# Antibody variants against a bacterial nucleotidyltransferase domain protein

The target was a bacterial polymerase beta nucleotidyltransferase domain-containing protein: MIKATPEQLKIISAILAVHVPGVEARVFGSRITGTPKDYSDLDLALVGAAKLDTAVIGNLREAFEESDIPFRVDIIDWHSISKEFQKIILKKYEVLTP

The starting binder was an antibody Fv: VH: QVQLQESGPGLVKPSETLSLTCTVSGFSISGAAVHWVRQAPGKGLEWLGVIHVGIIIEYNTPFTSRLTISVDTSKNQFSLKLSSVTAADTAVYYCARMRHDGLDHWGQGTLVTVSS VL: EIVLTQSPDFQSVTPKEKVTITCRASQSIRYNLHWYQQKPDQSPKLLIKHASTLESGIPSRFSGSGSGTDFTLTINSLEAEDAATYYCQQNGILPATFGQGTKLEIK

This is the structural model for those sequences.
Amino acid sequence: MIKATPEQLKIISAILAVHVPGVEARVFGSRITGTPKDYSDLDLALVGAAKLDTAVIGNLREAFEESDIPFRVDIIDWHSISKEFQKIILKKYEVLTP
Amino acid sequence: QVQLQESGPGLVKPSETLSLTCTVSGFSISGAAVHWVRQAPGKGLEWLGVIHVGIIIEYNTPFTSRLTISVDTSKNQFSLKLSSVTAADTAVYYCARMRHDGLDHWGQGTLVTVSS
Amino acid sequence: EIVLTQSPDFQSVTPKEKVTITCRASQSIRYNLHWYQQKPDQSPKLLIKHASTLESGIPSRFSGSGSGTDFTLTINSLEAEDAATYYCQQNGILPATFGQGTKLEIK
């Protein structure tokens, strides 16, 4: 399960819906697998049909910066990471559903 | 807009429990994170702990046996209790909101003196 | 526990000069280092997040740099109002920790 409140997930989903509509967002990393003390960034992998435009990623990061979420949301483009890293994420992730 | 305000007794006797309240407004308490930090007179900042509402509470190591942090969401209040106090616990106590990992809004602080 | 060591502990500086304050972490904290300013009898004020991101409303003369273990806060043209104590802080690995502080005074 994702280590975030329903309200936090709603805020994240709303931002994603505005900036990358129709793109699947996968939560991975410490918010899925971490210990109680691992309360670092919330890691999102964005899975579009192809690599996302750099400007779109930049606008998305700015929108998260403007929110009141207590933690940083780290965004990676699924098509920009190595196959090795993709396999690591596929072992344990959750799809963010609004 | 965003405001945090510490309150509680300014004088606490040794061996008793220090009890403080942090009243907040201007942001959603659900999903919020609030830190407690203190500063002894003439000294630096010392982190006490954090509550991520609905997720986790974590304390600084020296305080794990004496410190309790909690929240009452119906009152928009965070609370701190520190038991078995000594003169070394005399300090200004702050609550602060975390936003994107930064403590972006702090209360004014309240001085607590531990004295007989 | 991550220990943050600031340098210098104290510095007396002339207005309009460039001031550099360093913070060294006992192990890598990547970019999870934040800077605060505290003026006498006031609460701390957030200046910089994640080593280099300037907080909204903070003058552009303040900047931060570094990653891993070595971090720097720079004030590029010191103003009289910058007389304060400066703290670095990390909260990427709990428990969160502060540096011991650097006090700046105006000559």

The site took in three stretches of the target: the N-terminal region from K3 to Q8, the loop from P36 to D41, and the segment from F64 to R72, where an acidic helix end gave way to a loop. Heavy-chain CDR-H3 lay along that last segment, CDR-H1 met E7 and Q8, and CDR-H2 spanned A4 to Y39. The light chain reached D41, E65 and R72.

Numbering is sequential along each chain and follows no antibody scheme. All structures and binding changes came from computational prediction, and none was measured.

## CDR-H3 and the acidic helix end

Heavy-chain I55L + H100D ranked worse than the starting design. I55 had rested on target A4 and T5, while H100 had hydrogen-bonded to the backbone of target F64, E65 and S67. The variant could not be placed reliably, so its contacts were unknown, although an aspartate beside target E65 would plausibly be repelled.

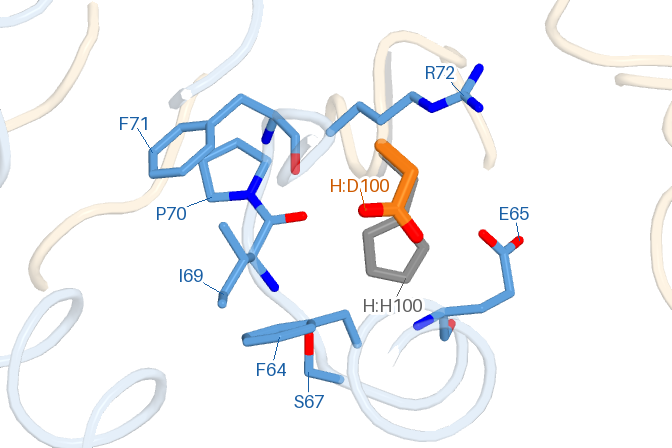
Heavy-chain H100D overlaid on the starting pose, with the old side chain gray, the new one orange, and target residues including F64, E65 and S67 blue. These views use one predicted model apiece and draw its polar contacts as dashes; some don't hold up in repeat predictions, and the text doesn't count them.

With heavy-chain M98Y + R99H, predicted binding was reduced. M98 had lain against target P70, and R99 had combined a salt bridge to target D68 with hydrogen bonds to the backbone from E65 to S67. No dependable pose emerged. A short, mostly neutral histidine would struggle to do the arginine's job, but the bulky tyrosine may also have contributed.

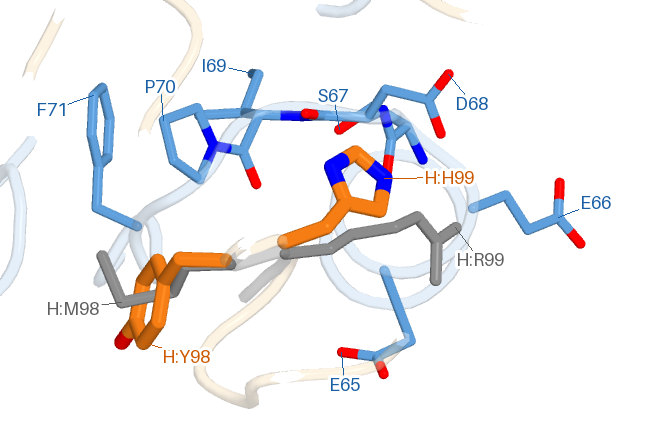
Heavy-chain M98Y + R99H overlaid on the starting pose near target E65, D68 and P70.

Heavy-chain R99K + light-chain Y31F also ranked below the start. Lysine kept the charge but lacked the branched guanidinium group with which arginine had engaged both target D68 and the nearby backbone. Phenylalanine lacked the hydroxyl that had bonded to target D41. Either loss could have mattered, and the modelled complex was too uncertain to say more.

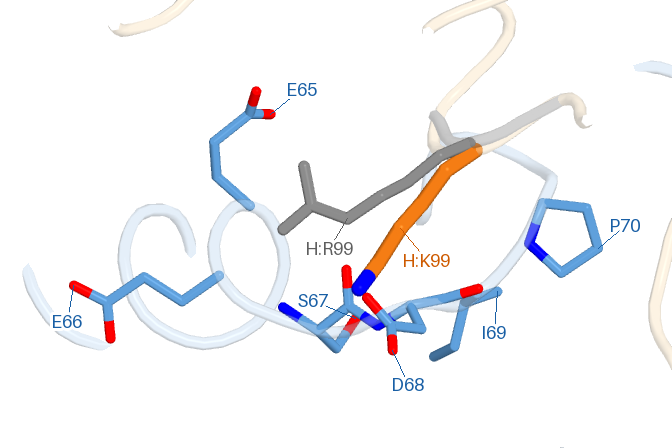
Heavy-chain R99K overlaid on the starting pose beside target E65 through P70.

## Around target Y39, D41 and R72

Heavy-chain I56D + light-chain Y31D ranked far better and became the running best. Heavy-chain residue 56 gave up its contact with target P36 to lie against Y39 and hydrogen-bond to it. Light-chain residue 31 exchanged a hydrogen bond to target D41 for a salt bridge to R72, and its neighbour R30 now paired with target D41. These complementary polar contacts apparently outweighed the new like-charge approaches of light-chain R30 to target R72 and light-chain E55 to target E65. The gain could not be divided between the substitutions.

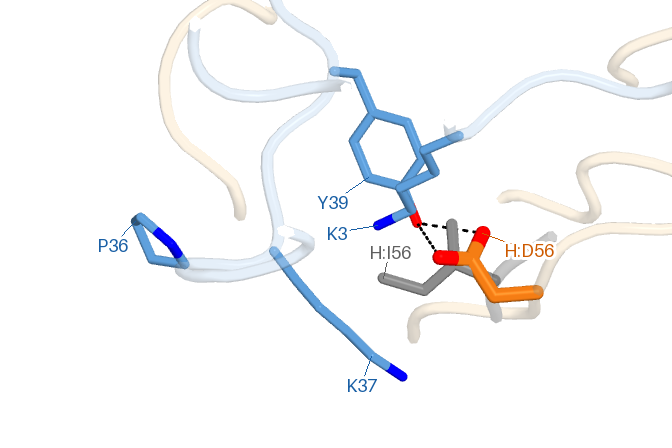
Heavy-chain I56D with target K3, P36, K37 and Y39.

Adding heavy-chain D101N + light-chain L94P reduced predicted binding. Locally both looked reasonable: N101 replaced a like-charge approach to target D41 with a hydrogen bond, and P94 touched target K37 as well as Y39. However, the salt bridge from light-chain R30 to target D41 disappeared, which may have cost more than the new contacts returned.

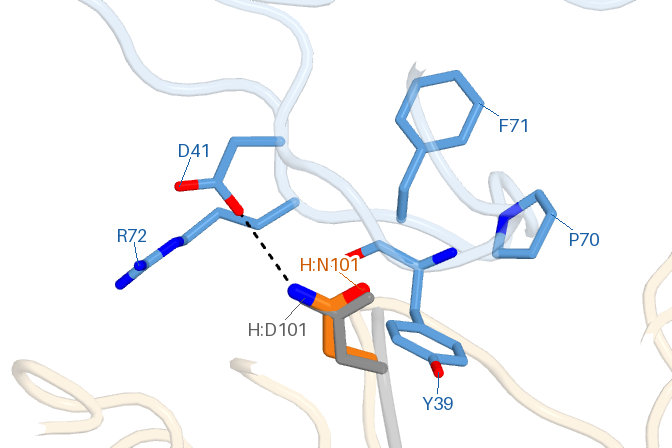
Heavy-chain D101N among target D41, P70, F71 and R72.

## The heavy-chain loops from target E7 to P70

Heavy-chain A33V + R99Y ranked worse than the running best. Valine sat on target P70 as alanine had. Y99 still lay against target D68 and bonded to the S67 backbone, but the salt bridge and the bonds to the E65 and E66 backbone were gone. Heavy-chain R97 lost its own bridge to D68 too, suggesting that packing was a poor replacement for charge pairing there.

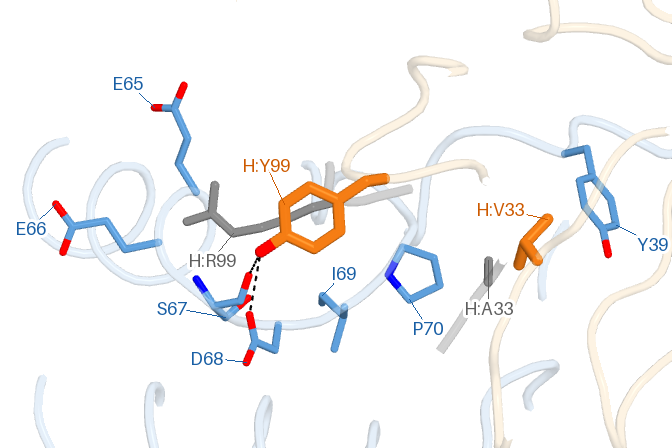
Heavy-chain A33V + R99Y with target Y39 and E65 through P70.

Predicted binding was essentially unchanged by heavy-chain S30H + V50I, and the pair was not carried forward. Histidine only grazed target E7, where serine had made fuller contact, while isoleucine closed onto target Y39, which valine had scarcely reached. Backbone hydrogen bonds also appeared between CDR-L3 and target K37 and Y39, so added contacts did not guarantee a better rank.

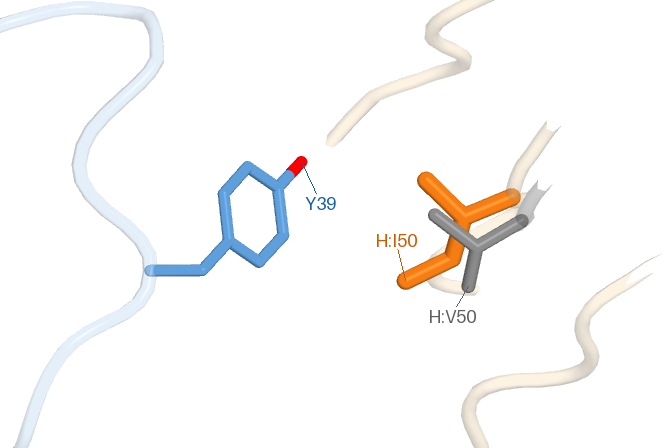
Heavy-chain V50I beside target Y39.

The variant carrying heavy-chain S30A + G31K ranked worse. Alanine largely withdrew from target E7. Lysine preserved the glycine's backbone hydrogen bond to target Q8 and added packing against E7, I11 and D68, though it formed no salt bridge with either acid. The contacts did not clearly explain the decline.

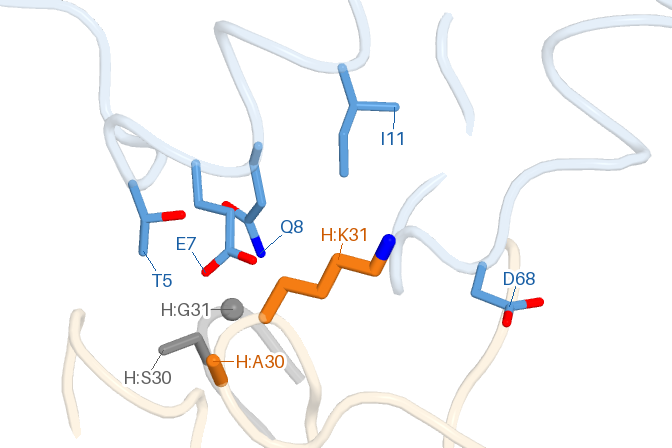
Heavy-chain S30A + G31K near target E7, Q8, I11 and D68.

Heavy-chain H52F + M98Q improved predicted binding, and both substitutions joined the running best. Phenylalanine kept the contact with target Y39 using a less polar ring. Glutamine lay on target P70 as methionine had, and its amide added a hydrogen bond to the proline's backbone. CDR-L3 also engaged, with light-chain G92 and L94 pairing with the backbone of target Y39 and K37, and light-chain I93 touching D38. Better ring packing, the added hydrogen bond or both could have been responsible.

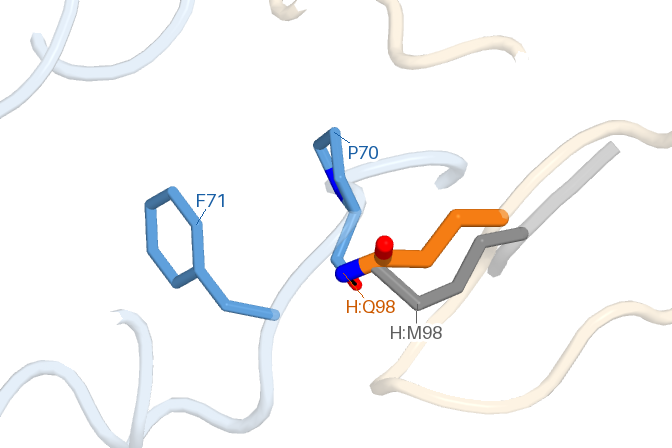
Heavy-chain M98Q with target P70 and F71.

Heavy-chain F27N + R97H ranked far worse. N27 gained a hydrogen bond to target D68, which phenylalanine had only brushed, but H97 hardly reached that residue and lost the arginine's salt bridge. The bridge from heavy-chain R99 went as well. A neutral hydrogen bond probably could not compensate for stripping D68 of its positive partners.

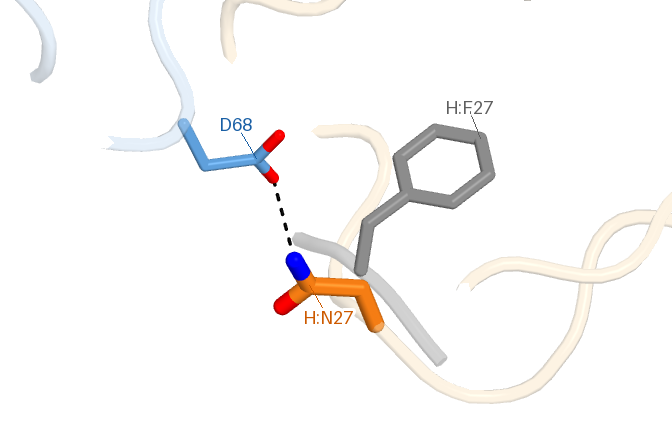
Heavy-chain F27N beside target D68.

## CDR-H2 and the target's N-terminus

On its own, heavy-chain I55L ranked better and was carried forward. Leucine touched target A4, whereas isoleucine had touched both A4 and T5, and nearby heavy-chain E58 gained packing and a hydrogen bond with target Y39. Moving the side-chain branch away from the backbone may have let CDR-H2 settle more favorably. The result also pointed to H100D as the likely liability in the first variant, although the background differed.

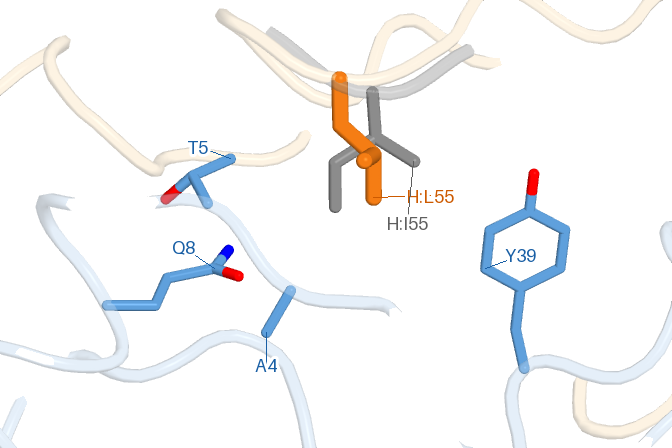
Heavy-chain I55L with target A4, T5, Q8 and Y39.

Predicted binding fell sharply with heavy-chain G54R + R99Q. Where glycine had just skimmed target T5, R54 reached a salt bridge with E7. Q99 stayed against target D68 but lost that salt bridge and the bond to the E65 backbone, while heavy-chain E58 lost its bridge to target K37 and its hydrogen bond to Y39. Both loops appeared to have suffered, and the new charge pair did not rescue them.

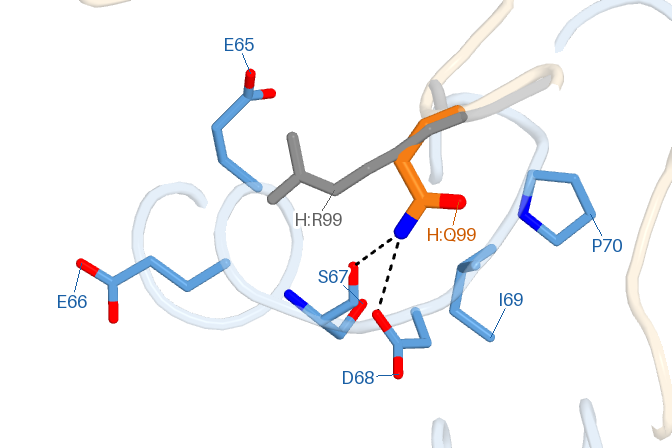
Heavy-chain R99Q alongside target E65 through P70.

Heavy-chain L55F ranked worse than the running best. The ring spread across target K3, A4, T5 and Y39, well beyond the leucine's contact with A4, yet the hydrogen bond from heavy-chain E58 to Y39 was lost. Across isoleucine, leucine and phenylalanine, the preferred residue was the one that came with that bond, which suggested that fit with the neighbours mattered more than reach.

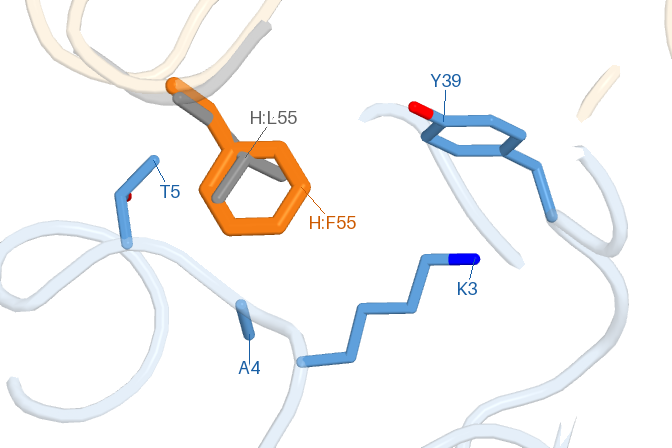
Heavy-chain L55F with target K3, A4, T5 and Y39.

## The F64 to R72 segment and the CDR-H2 turn

Heavy-chain S30N + light-chain H50T greatly reduced predicted binding. The direct contacts gave little reason, since asparagine made fuller contact with target E7 and threonine still touched R72 as histidine had. Elsewhere, light-chain G92 lost its backbone bonds to target Y39 and S40, and light-chain I93 left D38. A shift in the seating of the light chain was one possible explanation.

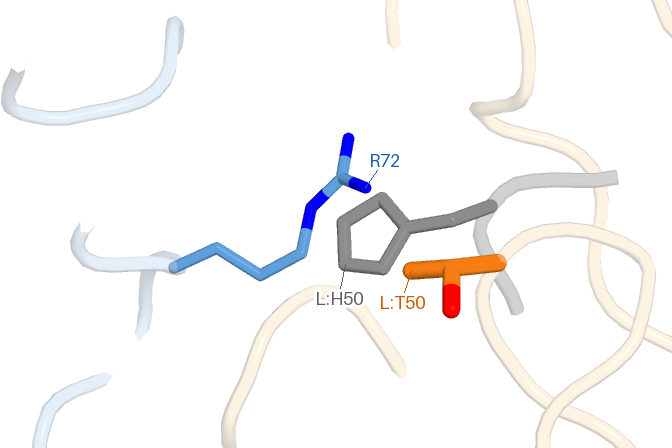
Light-chain H50T beside target R72.

The single substitution heavy-chain H100N ranked worse. Asparagine retained the packing on target E65 and the main-chain pairing with I69 and P70, but not the histidine's hydrogen bonds to the F64 and S67 backbone. Heavy-chain D56 and E58 also lost their hydrogen bonds to target Y39. The imidazole seemed to offer a reach and geometry at the helix end that the smaller amide could not match.

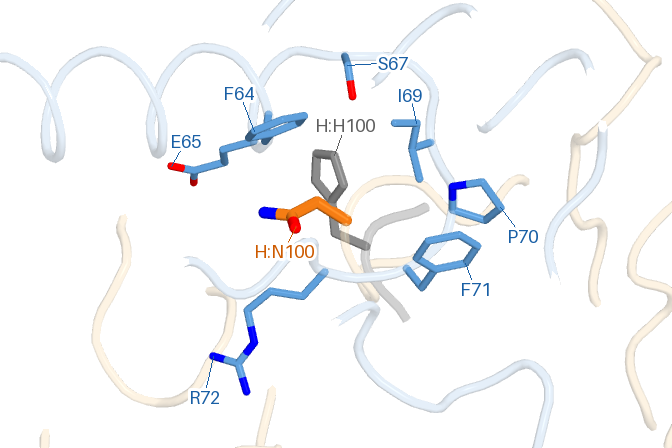
Heavy-chain H100N among target F64, E65, S67, I69 and P70.

Heavy-chain G54D alone ranked far worse. The glycine had made only glancing contact with target T5, yet the variant yielded no trustworthy pose. The turn may have needed glycine's backbone freedom or had little room for a side chain, and a negative charge near target E7 could have added to the problem.

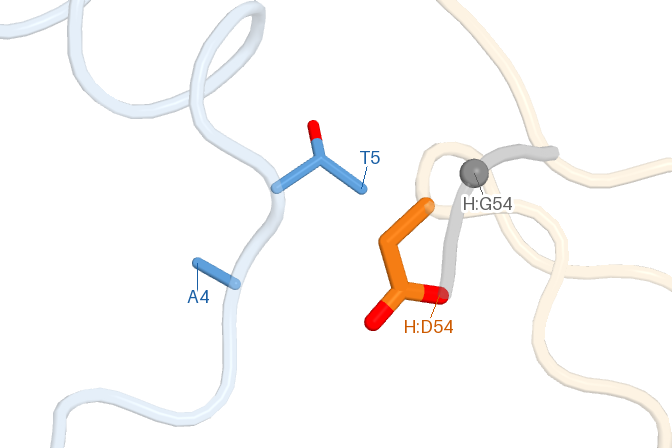
Heavy-chain G54D overlaid on the running best's pose near target A4 and T5.

For heavy-chain H100Y + light-chain N32W, predicted binding was reduced. Tyrosine packed broadly on target F64, E65, F71 and R72 and bonded to the V73 backbone, but gave up the histidine's bonds to F64 and S67. Tryptophan settled on target S40, which asparagine had only grazed. Heavy-chain R99 lost its salt bridge to target D68, and heavy-chain E58 left Y39, so the larger rings may have displaced more useful polar contacts.

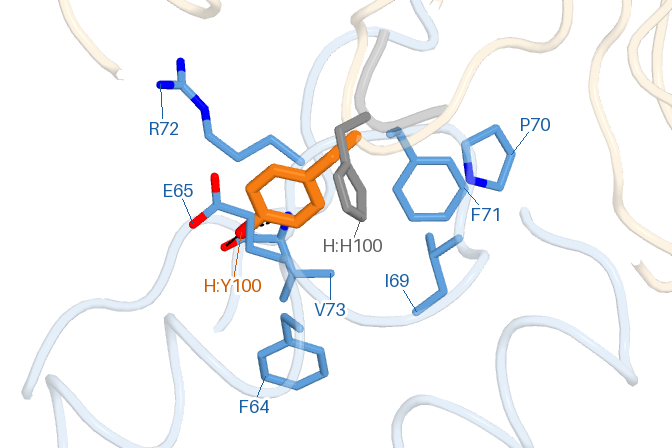
Heavy-chain H100Y with target F64, E65, F71, R72 and V73.

Heavy-chain G54N + light-chain D31Y ranked far below the running best. It replaced the glycine near target T5 and removed the aspartate that had paired with target R72. Either change could plausibly have hurt, given the earlier variants, but the complex was too uncertain for new contacts to be assigned.

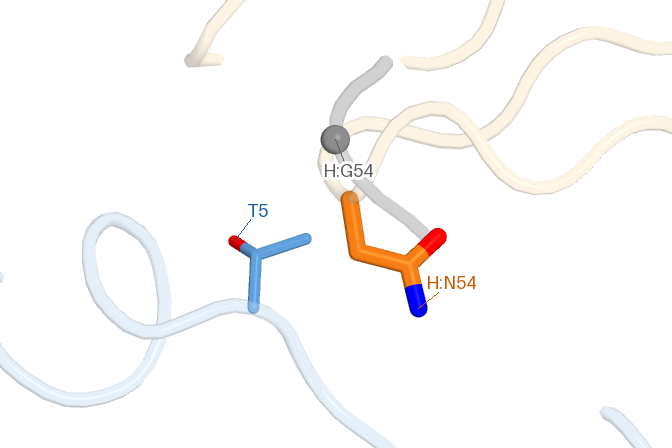
Heavy-chain G54N overlaid on the running best's pose beside target T5.

## The interface as a whole

The best design overall carried heavy-chain H52F + I55L + I56D + M98Q and light-chain Y31D. It ranked far better than the start, and its interface was predicted with confidence.

Its sequence was: VH: QVQLQESGPGLVKPSETLSLTCTVSGFSISGAAVHWVRQAPGKGLEWLGVIFVGLDIEYNTPFTSRLTISVDTSKNQFSLKLSSVTAADTAVYYCARQRHDGLDHWGQGTLVTVSS VL: EIVLTQSPDFQSVTPKEKVTITCRASQSIRDNLHWYQQKPDQSPKLLIKHASTLESGIPSRFSGSGSGTDFTLTINSLEAEDAATYYCQQNGILPATFGQGTKLEIK

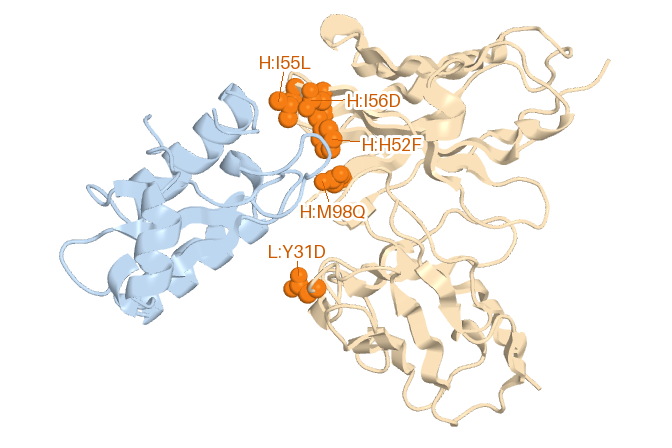
The final complex, with the target pale blue, the binder pale orange and the side chains that differ from the start as orange spheres.

The predictions favored a CDR-H3 that matched both the charge and the exposed backbone of the target's F64 to R72 segment. That meant arginines at heavy-chain 97 and 99 for target D68, histidine at 100 for the helix end, and main-chain pairing with target I69 and P70. Glutamine at heavy-chain 98 supplied both packing and a hydrogen bond at P70. Every variant that replaced either arginine ranked lower, though each also carried another substitution.

Around target Y39, the favored arrangement combined an aromatic ring at heavy-chain 52 with hydrogen-bonding acids at 56 and 58, the latter also pairing with target K37, while the CDR-L3 backbone ran along K37 to S40. Heavy-chain 55 did best as leucine against target A4, next to a glycine at 54. On the light chain, an acid at 31 and histidine at 50 met target R72, and K49 paired with target E65.

The predictions argued against giving heavy-chain 54 a side chain, replacing heavy-chain H100, or leaving target D68 without positive partners. They also disfavored larger rings that added packing at the expense of established hydrogen bonds and salt bridges.